The target was a bacterial glycosyltransferase family 2 protein, possibly a single domain of it.

Target sequence: MLADTRPILSVIVPVYNVEDTLSKCVDSILDQPFRDLELILVDDGSPDRSGTMCDEIAFRDSRVVVVHKANGGLSSARNAGLDIARGQFISFVDSDDWVSSDFYVENINILSHVKSLDMILLMSKRSMRTLNPRH

Starting minibinder: MTEEEREIMLEVLRELNNLQDEFEKAIKENDPKAYELEKKFKEQIKFFELLVRYYYEKYGTPLYFVVYYQSPEMFYKDLEKLEKKLKKKKKKK

Structure prediction before any mutation:
Amino acid sequence: MLADTRPILSVIVPVYNVEDTLSKCVDSILDQPFRDLELILVDDGSPDRSGTMCDEIAFRDSRVVVVHKANGGLSSARNAGLDIARGQFISFVDSDDWVSSDFYVENINILSHVKSLDMILLMSKRSMRTLNPRH
Amino acid sequence: MTEEEREIMLEVLRELNNLQDEFEKAIKENDPKAYELEKKFKEQIKFFELLVRYYYEKYGTPLYFVVYYQSPEMFYKDLEKLEKKLKKKKKKK
């Protein structure tokens, strides 16, 4: 019986000119209680320190995979991440955004155990809303 | 499940990414094509959901399922702004 080495979750983060926000985004993903993930940082030809920061992050955490590519825009970066993603689940997170600490535990658990699937559509940080605001 | 089935699901996600990019470009350019692109995006989401449900029934576990895309609220706001701009352009005739 071969061991299952595939991570459960691939988180794809396109990176372009985000040296000021990248660390917060990455920390929100890597510090999750849900640990069985790979983080794919796709450097879309960043002109600032963002690309170097991706490499520094990968040095610190073996779950991080970095792809450096020529600038091609958001969809090309997301699709480059999809080309190498190994996870059963896929999550796209913008590099100027972050996710709540229990987001993946809750969503993966729901999706793994129910027959009816509700896709969770999360957007840029301006549209980021929890499905259950604390009000 | 097979790698071929996984690639089908990934290709659907690639198309969703491409449609989102085209929609955002059309909104930026005030191009009424945004309405057709939003329709195509919703159809592709429904197709993705059907495939997810089909593979879940076939294999007993989901294959692909958490996708961060534009929220329905954001689509509505962008299309509402576009509609207002197009109505102003029509009145200036």

Every structure and binding outcome here was predicted by computation, and none was measured.

Trial 1 looked at R14K/V66I/V67F, and the predicted call was enhanced binding over the starting design. On binder helix 1, K14 kept the salt bridge to target D83 and also reached L82. On helix 3, V66 had rested on target F89, whereas I66 lay against F103 and L111; F67, like the valine, only grazed the target. The binder repositioned, forming backbone hydrogen bonds from positions 64 and 66 to the target's strand at I90, which plausibly helped. All three changes were carried forward, and this design became the reference.

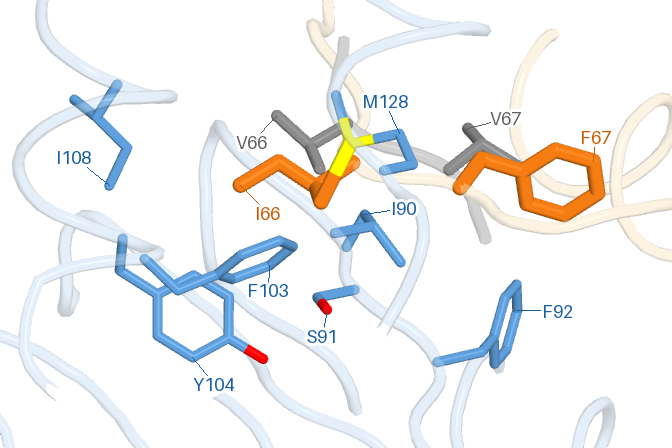
V66I/V67F near target I90, F92 and F103, with old side chains gray, new ones orange and target residues blue. Throughout, dashed lines are the polar contacts of just the one model drawn; the discussion ignores those that don't recur across predictions.

With F65R/Y68A/Y69F in trial 2, binding was likely to be far poorer than the reference's. On binder helix 3, F65 had lain against target I90 and Y68 against F92, while Y69 had no lasting contact. The variant could not be placed reliably. Putting a charge beside a hydrophobic strand and stripping away an aromatic ring were both plausible causes.

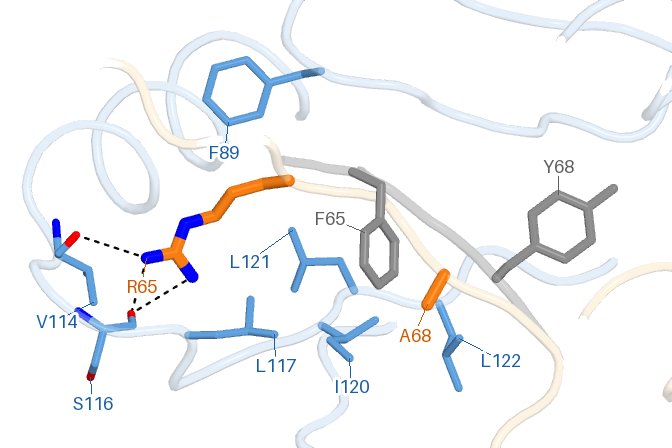
F65R/Y68A with target F89, L117, I120 and L121.

Trial 3 set L37Y/Y55L/Y64A/Y68A against the reference, and the predicted advantage went to the reference by a wide margin. Binder L37 and Y55, on helix 2, had been away from the interface. Y64 had covered target F89 and I120, and Y68 had met F92. No dependable complex emerged, perhaps because alanines left that hydrophobic surface uncovered.

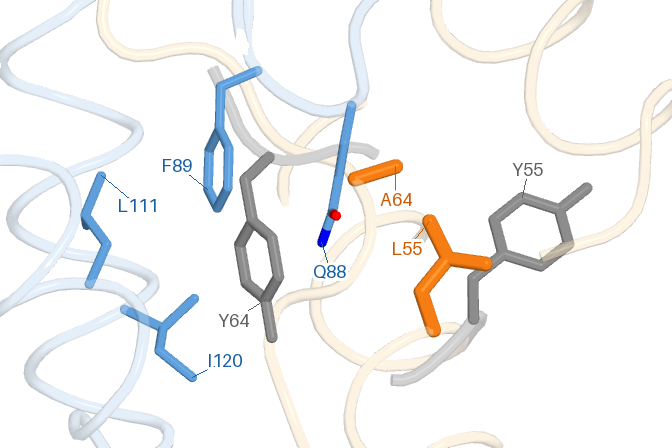
Y64A/Y55L with target Q88, F89, L111 and I120.

Trial 4 assessed Y64S/I66V/F67V, whose predicted binding was weaker than the reference's. Binder S64 kept the backbone hydrogen bond to target Q88 but lost the one to I90, along with the tyrosine's contacts with F89 and I120. V66 gave up F103 and L111, and V67 took over its backbone bond to I90 as the binder slid. The smaller side chains apparently buried less hydrophobic surface.

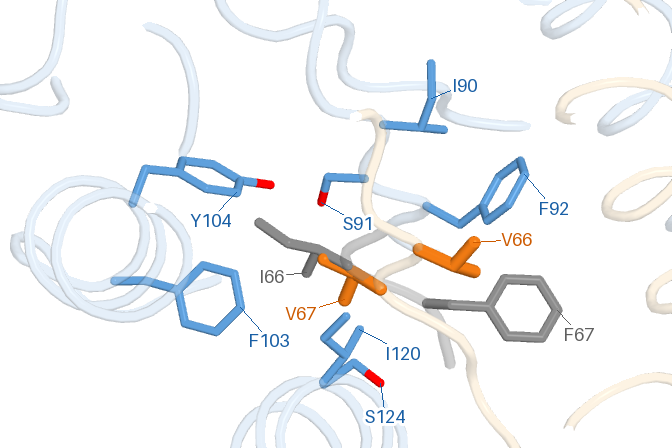
F67V/I66V with target I90, F92, F103 and S124.

Trial 5 looked at L13G/N18R/I66S/F67Y, and the predicted call was reduced binding. On binder helix 1, glycine removed the side chain that had met target L82, and R18 lost the asparagine's hydrogen bond to N79. S66 lost the isoleucine's hydrophobic contacts and backbone bond, while Y67 stayed peripheral. The binder moved, and its Y64 came off target F89, so both helices seemed to loosen.

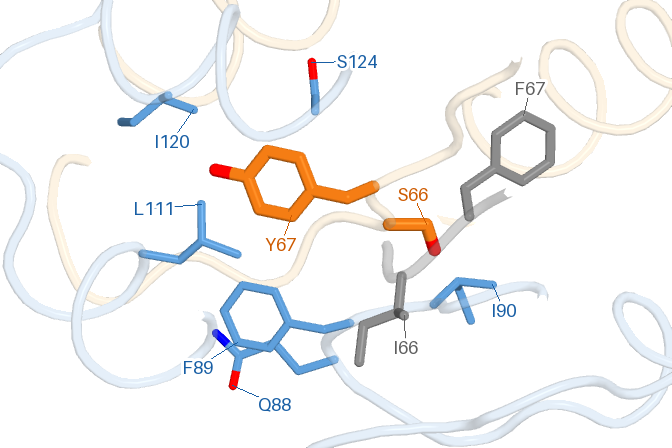
F67Y/I66S with target F89, I90 and L111, the old binder overlaid on the new pose.

If E49M/Y64K/Y68M was made, as in trial 6, binding was expected to be much poorer. Binder E49, on helix 2, had touched target L121, and the two tyrosines had covered F89, I120 and F92. No trustworthy placement was found. A lysine probably suited that nonpolar surface badly, though its effect could not be separated from those of the methionines.

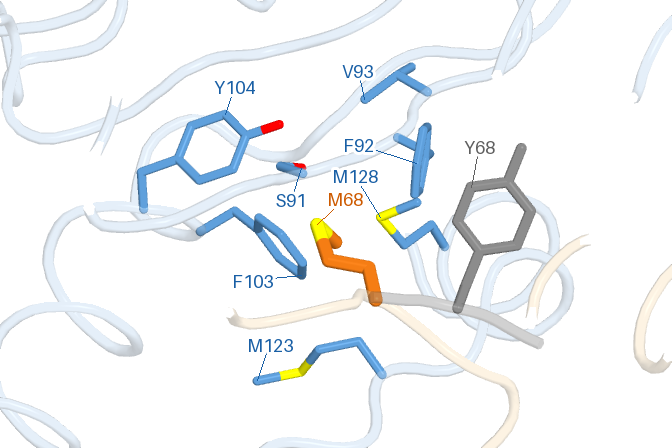
Y68M with target F92, F103 and Y104.

In trial 7, L13I/E49Y/I66V versus the reference gave a large predicted advantage to the reference. Binder L13 had contacted target L82, E49 had met L121, and I66 had reached F103 and L111. The variant's position was left uncertain. The old contacts did not explain so large a loss, since two changes were conservative and the starting design had accommodated V66.

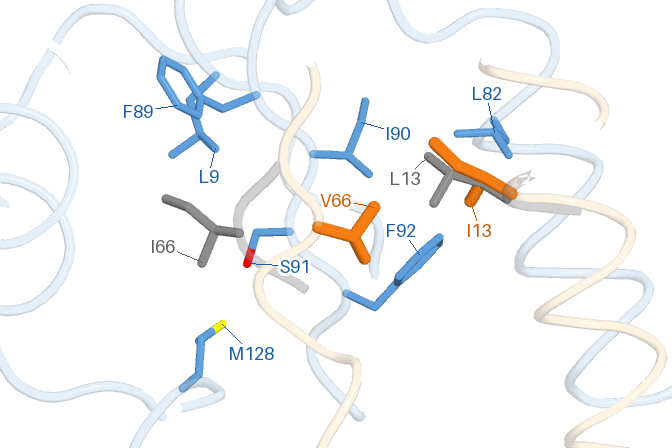
I66V/L13I with target L82, F89, I90 and F92.

The variant in trial 8 was R6W/Y64S/I66M, and its modelled binding was far weaker than the reference's. Binder R6, on helix 1, had hydrogen-bonded to the backbone of target A85 and G87, despite lying near the target's own R6. Tryptophan could hardly reproduce that arginine's bonding, and serine removed the ring covering target F89. I66 had also been an interface residue, and no reliable complex remained to distinguish these effects.

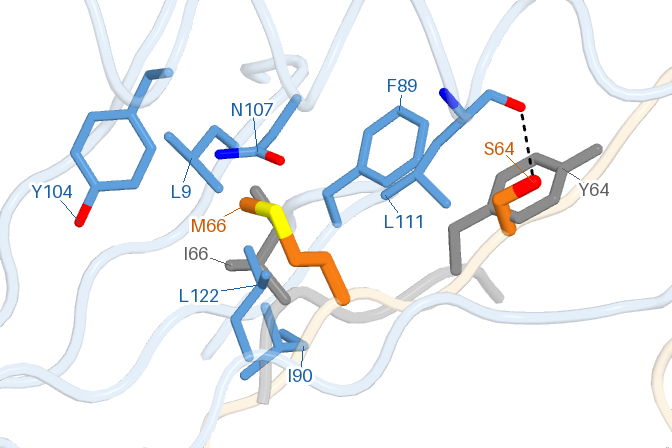
I66M/Y64S with target F89, I90, Y104 and L111.

Trial 9 looked at Q70G/S71I/E83R, and the predicted call was greatly enhanced binding. None of these helix 3 positions had held a lasting contact. Now binder I71 lay against target I90 and F92, G70 brushed M128, and R83 stayed clear. The binder resettled, bringing its L10 onto target I90 and giving its N17 a backbone hydrogen bond with S75. A branched hydrophobic side chain beside the target strand was the likeliest explanation, although it was not tested alone. All three changes entered the new reference.

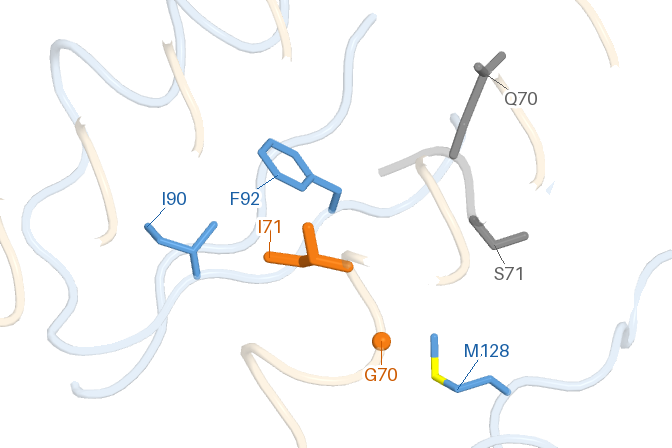
S71I/Q70G with target I90, F92 and M128, the old binder overlaid on the new pose.

With D21Q/T61N/D78I in trial 10, binding was likely to be far poorer than the new reference's. Binder Q21 hydrogen-bonded to the backbone of target S75, which the aspartate had only skimmed, and N61 remained in a loop without contacts. I78, however, lost the salt bridge from binder D78 to target R78. The binder also shifted, pulling its L13 off target F92. These losses apparently outweighed the added bond.

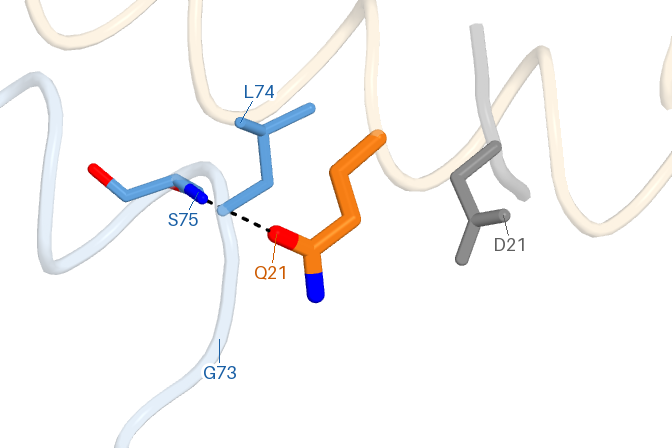
D21Q with target G73, L74 and S75, the old binder overlaid on the new pose.

Trial 11 compared E3D/R6A/L13F/P62N with the reference, which held a large predicted advantage. Binder E3 had formed a salt bridge with target R6, binder R6 had bonded to the A85–G87 loop, and P62 had touched L111. Binder L13 now sat among target L82, I90 and F92, where phenylalanine may have been too bulky. With all these sites altered, the variant had no credible docked position.

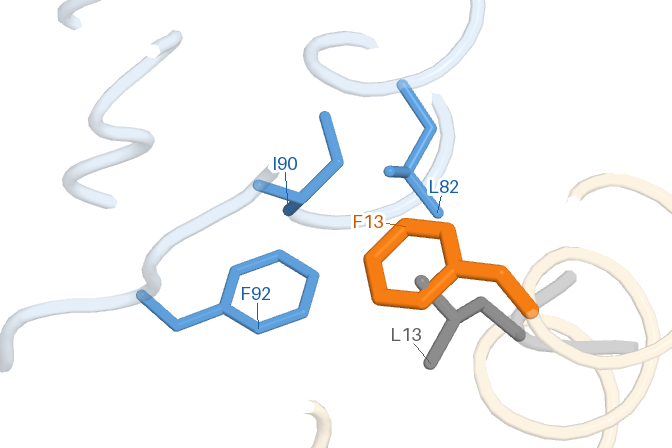
L13F with target L82, I90 and F92, the variant overlaid on the earlier design's pose.

Trial 12 assessed K14L/N17M/Y68W/Y69K, and predicted binding was much weaker than the reference's. Nonpolar replacements could not supply binder K14's salt bridge to target D83 or N17's side-chain hydrogen bond to N79. Binder Y68 had bonded to the backbone of target Q88 while lying across F89 and I90, and Y69 had met L121 and S124. The complex could not be modelled with confidence, so the blame could not be divided.

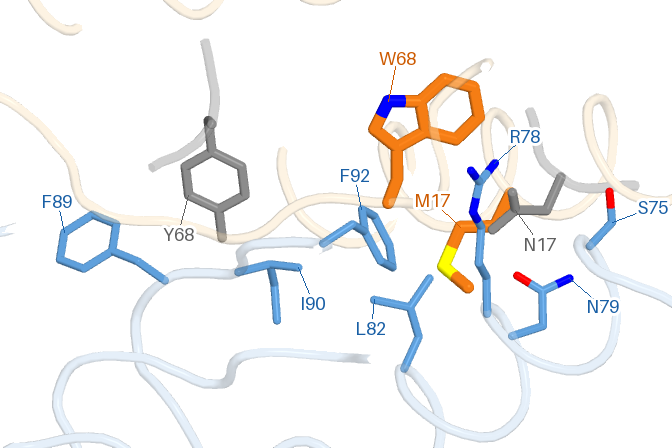
N17M/Y68W with target R78, N79, F89 and I90, the variant overlaid on the earlier design's pose.

Trial 13 looked at K14A/F65H/E73R, and the predicted call was reduced binding. Binder A14 lost the salt bridge to target D83 and most of the contact with N79 and L82. The more polar H65 left target L117 and I120, where the phenylalanine had rested, and R73 lost a marginal contact with K125. The binder stayed in place, suggesting that these local losses were responsible.

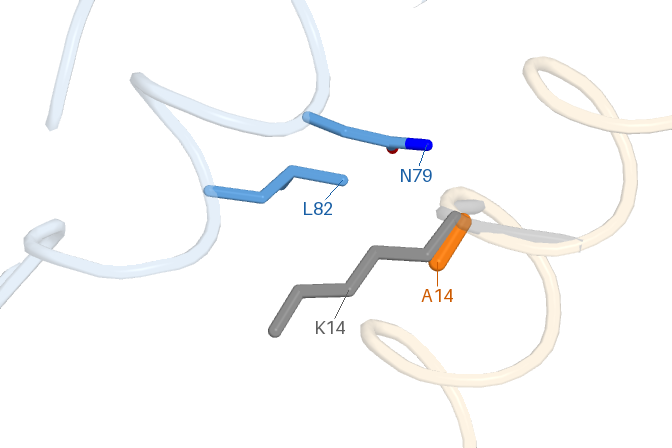
K14A with target N79 and L82, the old binder overlaid on the new pose.

If F23L/Y64L/Y68S/Y69R was made, as in trial 14, binding was expected to be far poorer. Binder position 23 stayed off the interface. L64 traded contact with target F89 for a backbone bond to I90, and S68 lost the tyrosine's hold on Q88, F89 and I90. R69 left target L121 and S124 for a salt bridge with D97. In the rearranged complex, new polar contacts seemingly failed to make up for the lost aromatic packing.

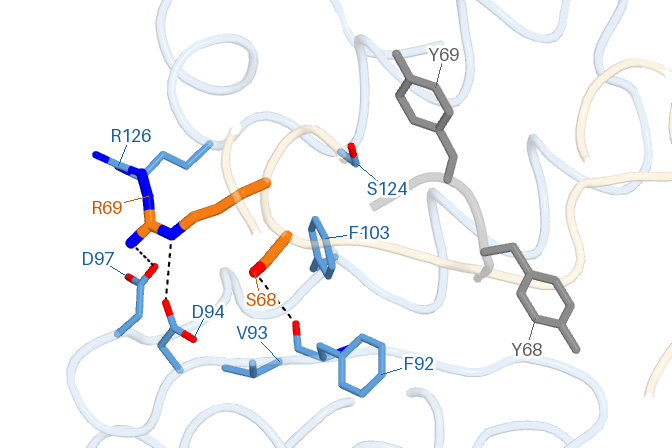
Y69R/Y68S with target F92, D97 and F103, the old binder overlaid on the new pose.

In trial 15, R6L/L13K/Q20M/L63G versus the reference came out heavily in the reference's favor for predicted binding. Leucine could not make binder R6's hydrogen bonds to the target loop, and K13 put a charge where leucine had met target L82, I90 and F92. Glycine removed the side chain touching target I108, whereas binder Q20 had been marginal. No convincing placement resulted, and any of those losses could have contributed.

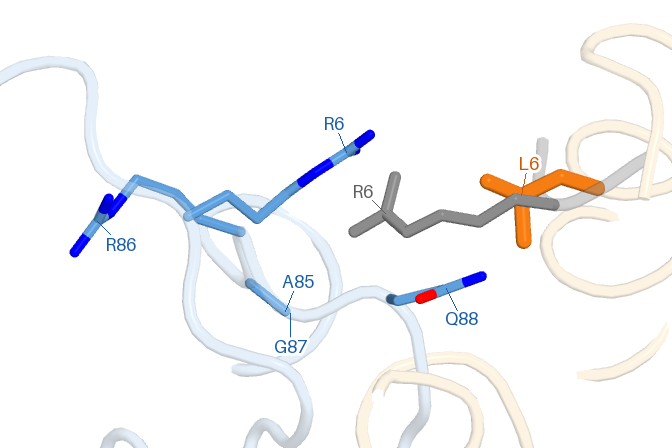
R6L with target R6, A85, G87 and Q88, the variant overlaid on the earlier design's pose.

The variant in trial 16 was P62V/I71P/F75L, and its computed binding was far weaker than the reference's. Binder V62 exchanged contact with target L111 for a backbone hydrogen bond with Q88, and L75 lost a faint contact with R78. P71 no longer reached target I90 or F92, and a proline there may also have distorted helix 3. As the binder moved, its L10 and L13 came away from target I90 and L82, respectively.

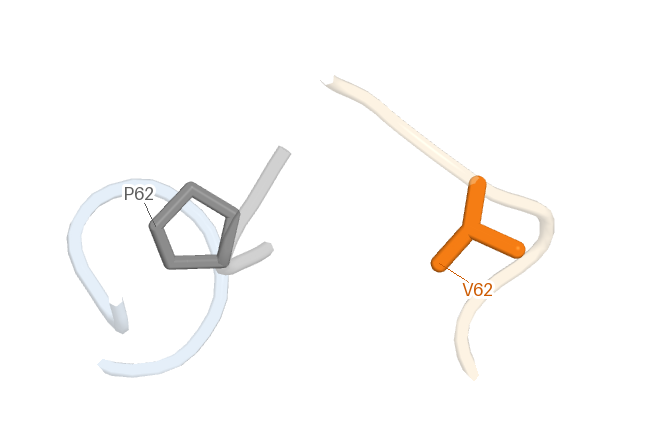
P62V, with the old binder overlaid on the new pose and no target residue near enough to draw.

Trial 17 looked at D21E/E57M/L63T, and the predicted call was sharply reduced binding. The longer binder E21 hydrogen-bonded to target S75, while M57 lost a slight contact with L117 and T63 left I108. The binder shifted, separating its L10 from target I90 and its L13 from F92. As in trial 10, a longer residue at position 21 gained hydrogen bonding while hydrophobic contacts were lost elsewhere, though neither trial isolated the cause.

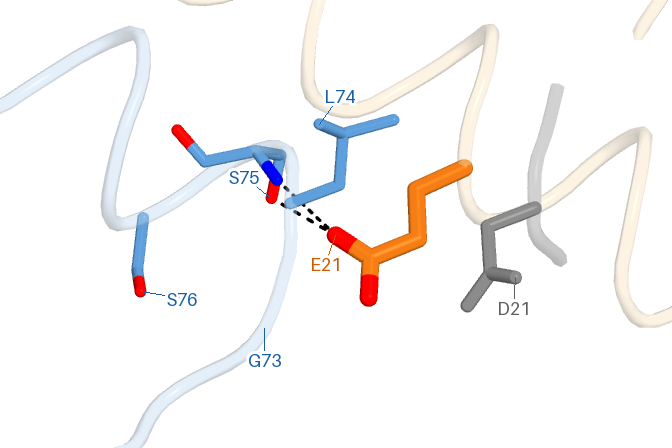
D21E with target L74, S75 and S76, the old binder overlaid on the new pose.

With L10I/Y54K/T61N/Y64I in trial 18, binding was likely to be better than the reference's. Binder I10 lay against target L82 instead of I90, and I64 kept the tyrosine's contact with F89, so a ring was not essential there. K54 and N61 made no lasting contacts. Elsewhere, binder F67 gained target I8 and K14 pressed closer to D83. Improved hydrophobic fit was a plausible reason, but no single change could be credited. All four were carried forward.

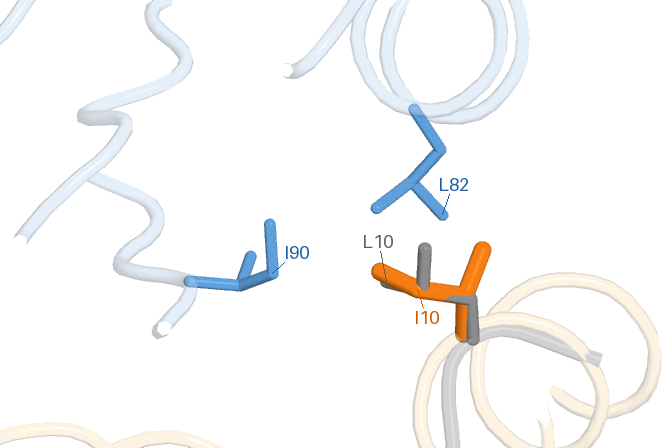
L10I with target L82 and I90.

The trial 18 design was the best overall, with a confidently modelled interface and far better predicted binding than the start. It combined the changes from trials 1, 9 and 18.

Final minibinder: MTEEEREIMIEVLKELNNLQDEFEKAIKENDPKAYELEKKFKEQIKFFELLVRKYYEKYGNPLIFIFYYGIPEMFYKDLEKLRKKLKKKKKKK

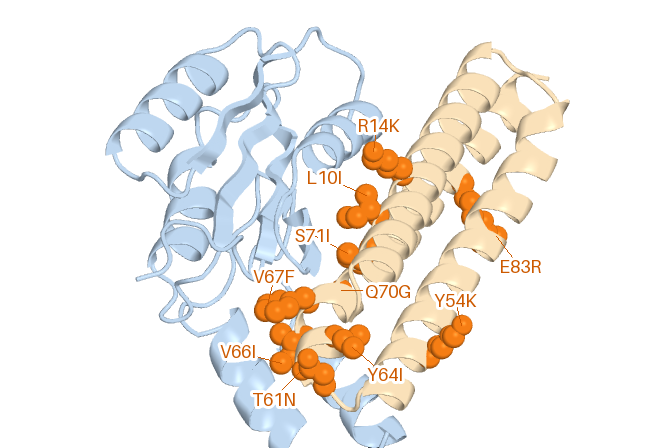
The final complex, with the target pale blue, the binder pale orange and side chains that differ from the start as orange spheres.

The predictions favored a hydrophobic core around the target's F89–F92 strand and neighboring helices. Binder L13 and I71 shared target I90 and F92, with I10 against L82. Binder L63, I64, F67 and Y68 surrounded target F89, with F67 also reaching I8, L9, F34 and Y104. Binder P62 and I66 met target L111, while Y56 and F65 covered I120. Branched aliphatic side chains suited binder positions 10, 13, 63, 64, 66 and 71, and aromatics suited 65, 67 and 68.

Around that core, the favored designs kept specific polar partners: binder E3 for target R6, binder R6 for the A85 and G87 backbone, K14 for D83, N17 and N18 for N79, and binder D78 for target R78.

The predictions argued against small or charged residues in the core, proline at binder position 71, and giving up packing for extra hydrogen bonds at the edge. Every variant that replaced binder R6, L13 or Y68 fared worse, even with a similar side chain at 13 or 68. Because changes always came in groups, these preferences remained inferences about individual positions.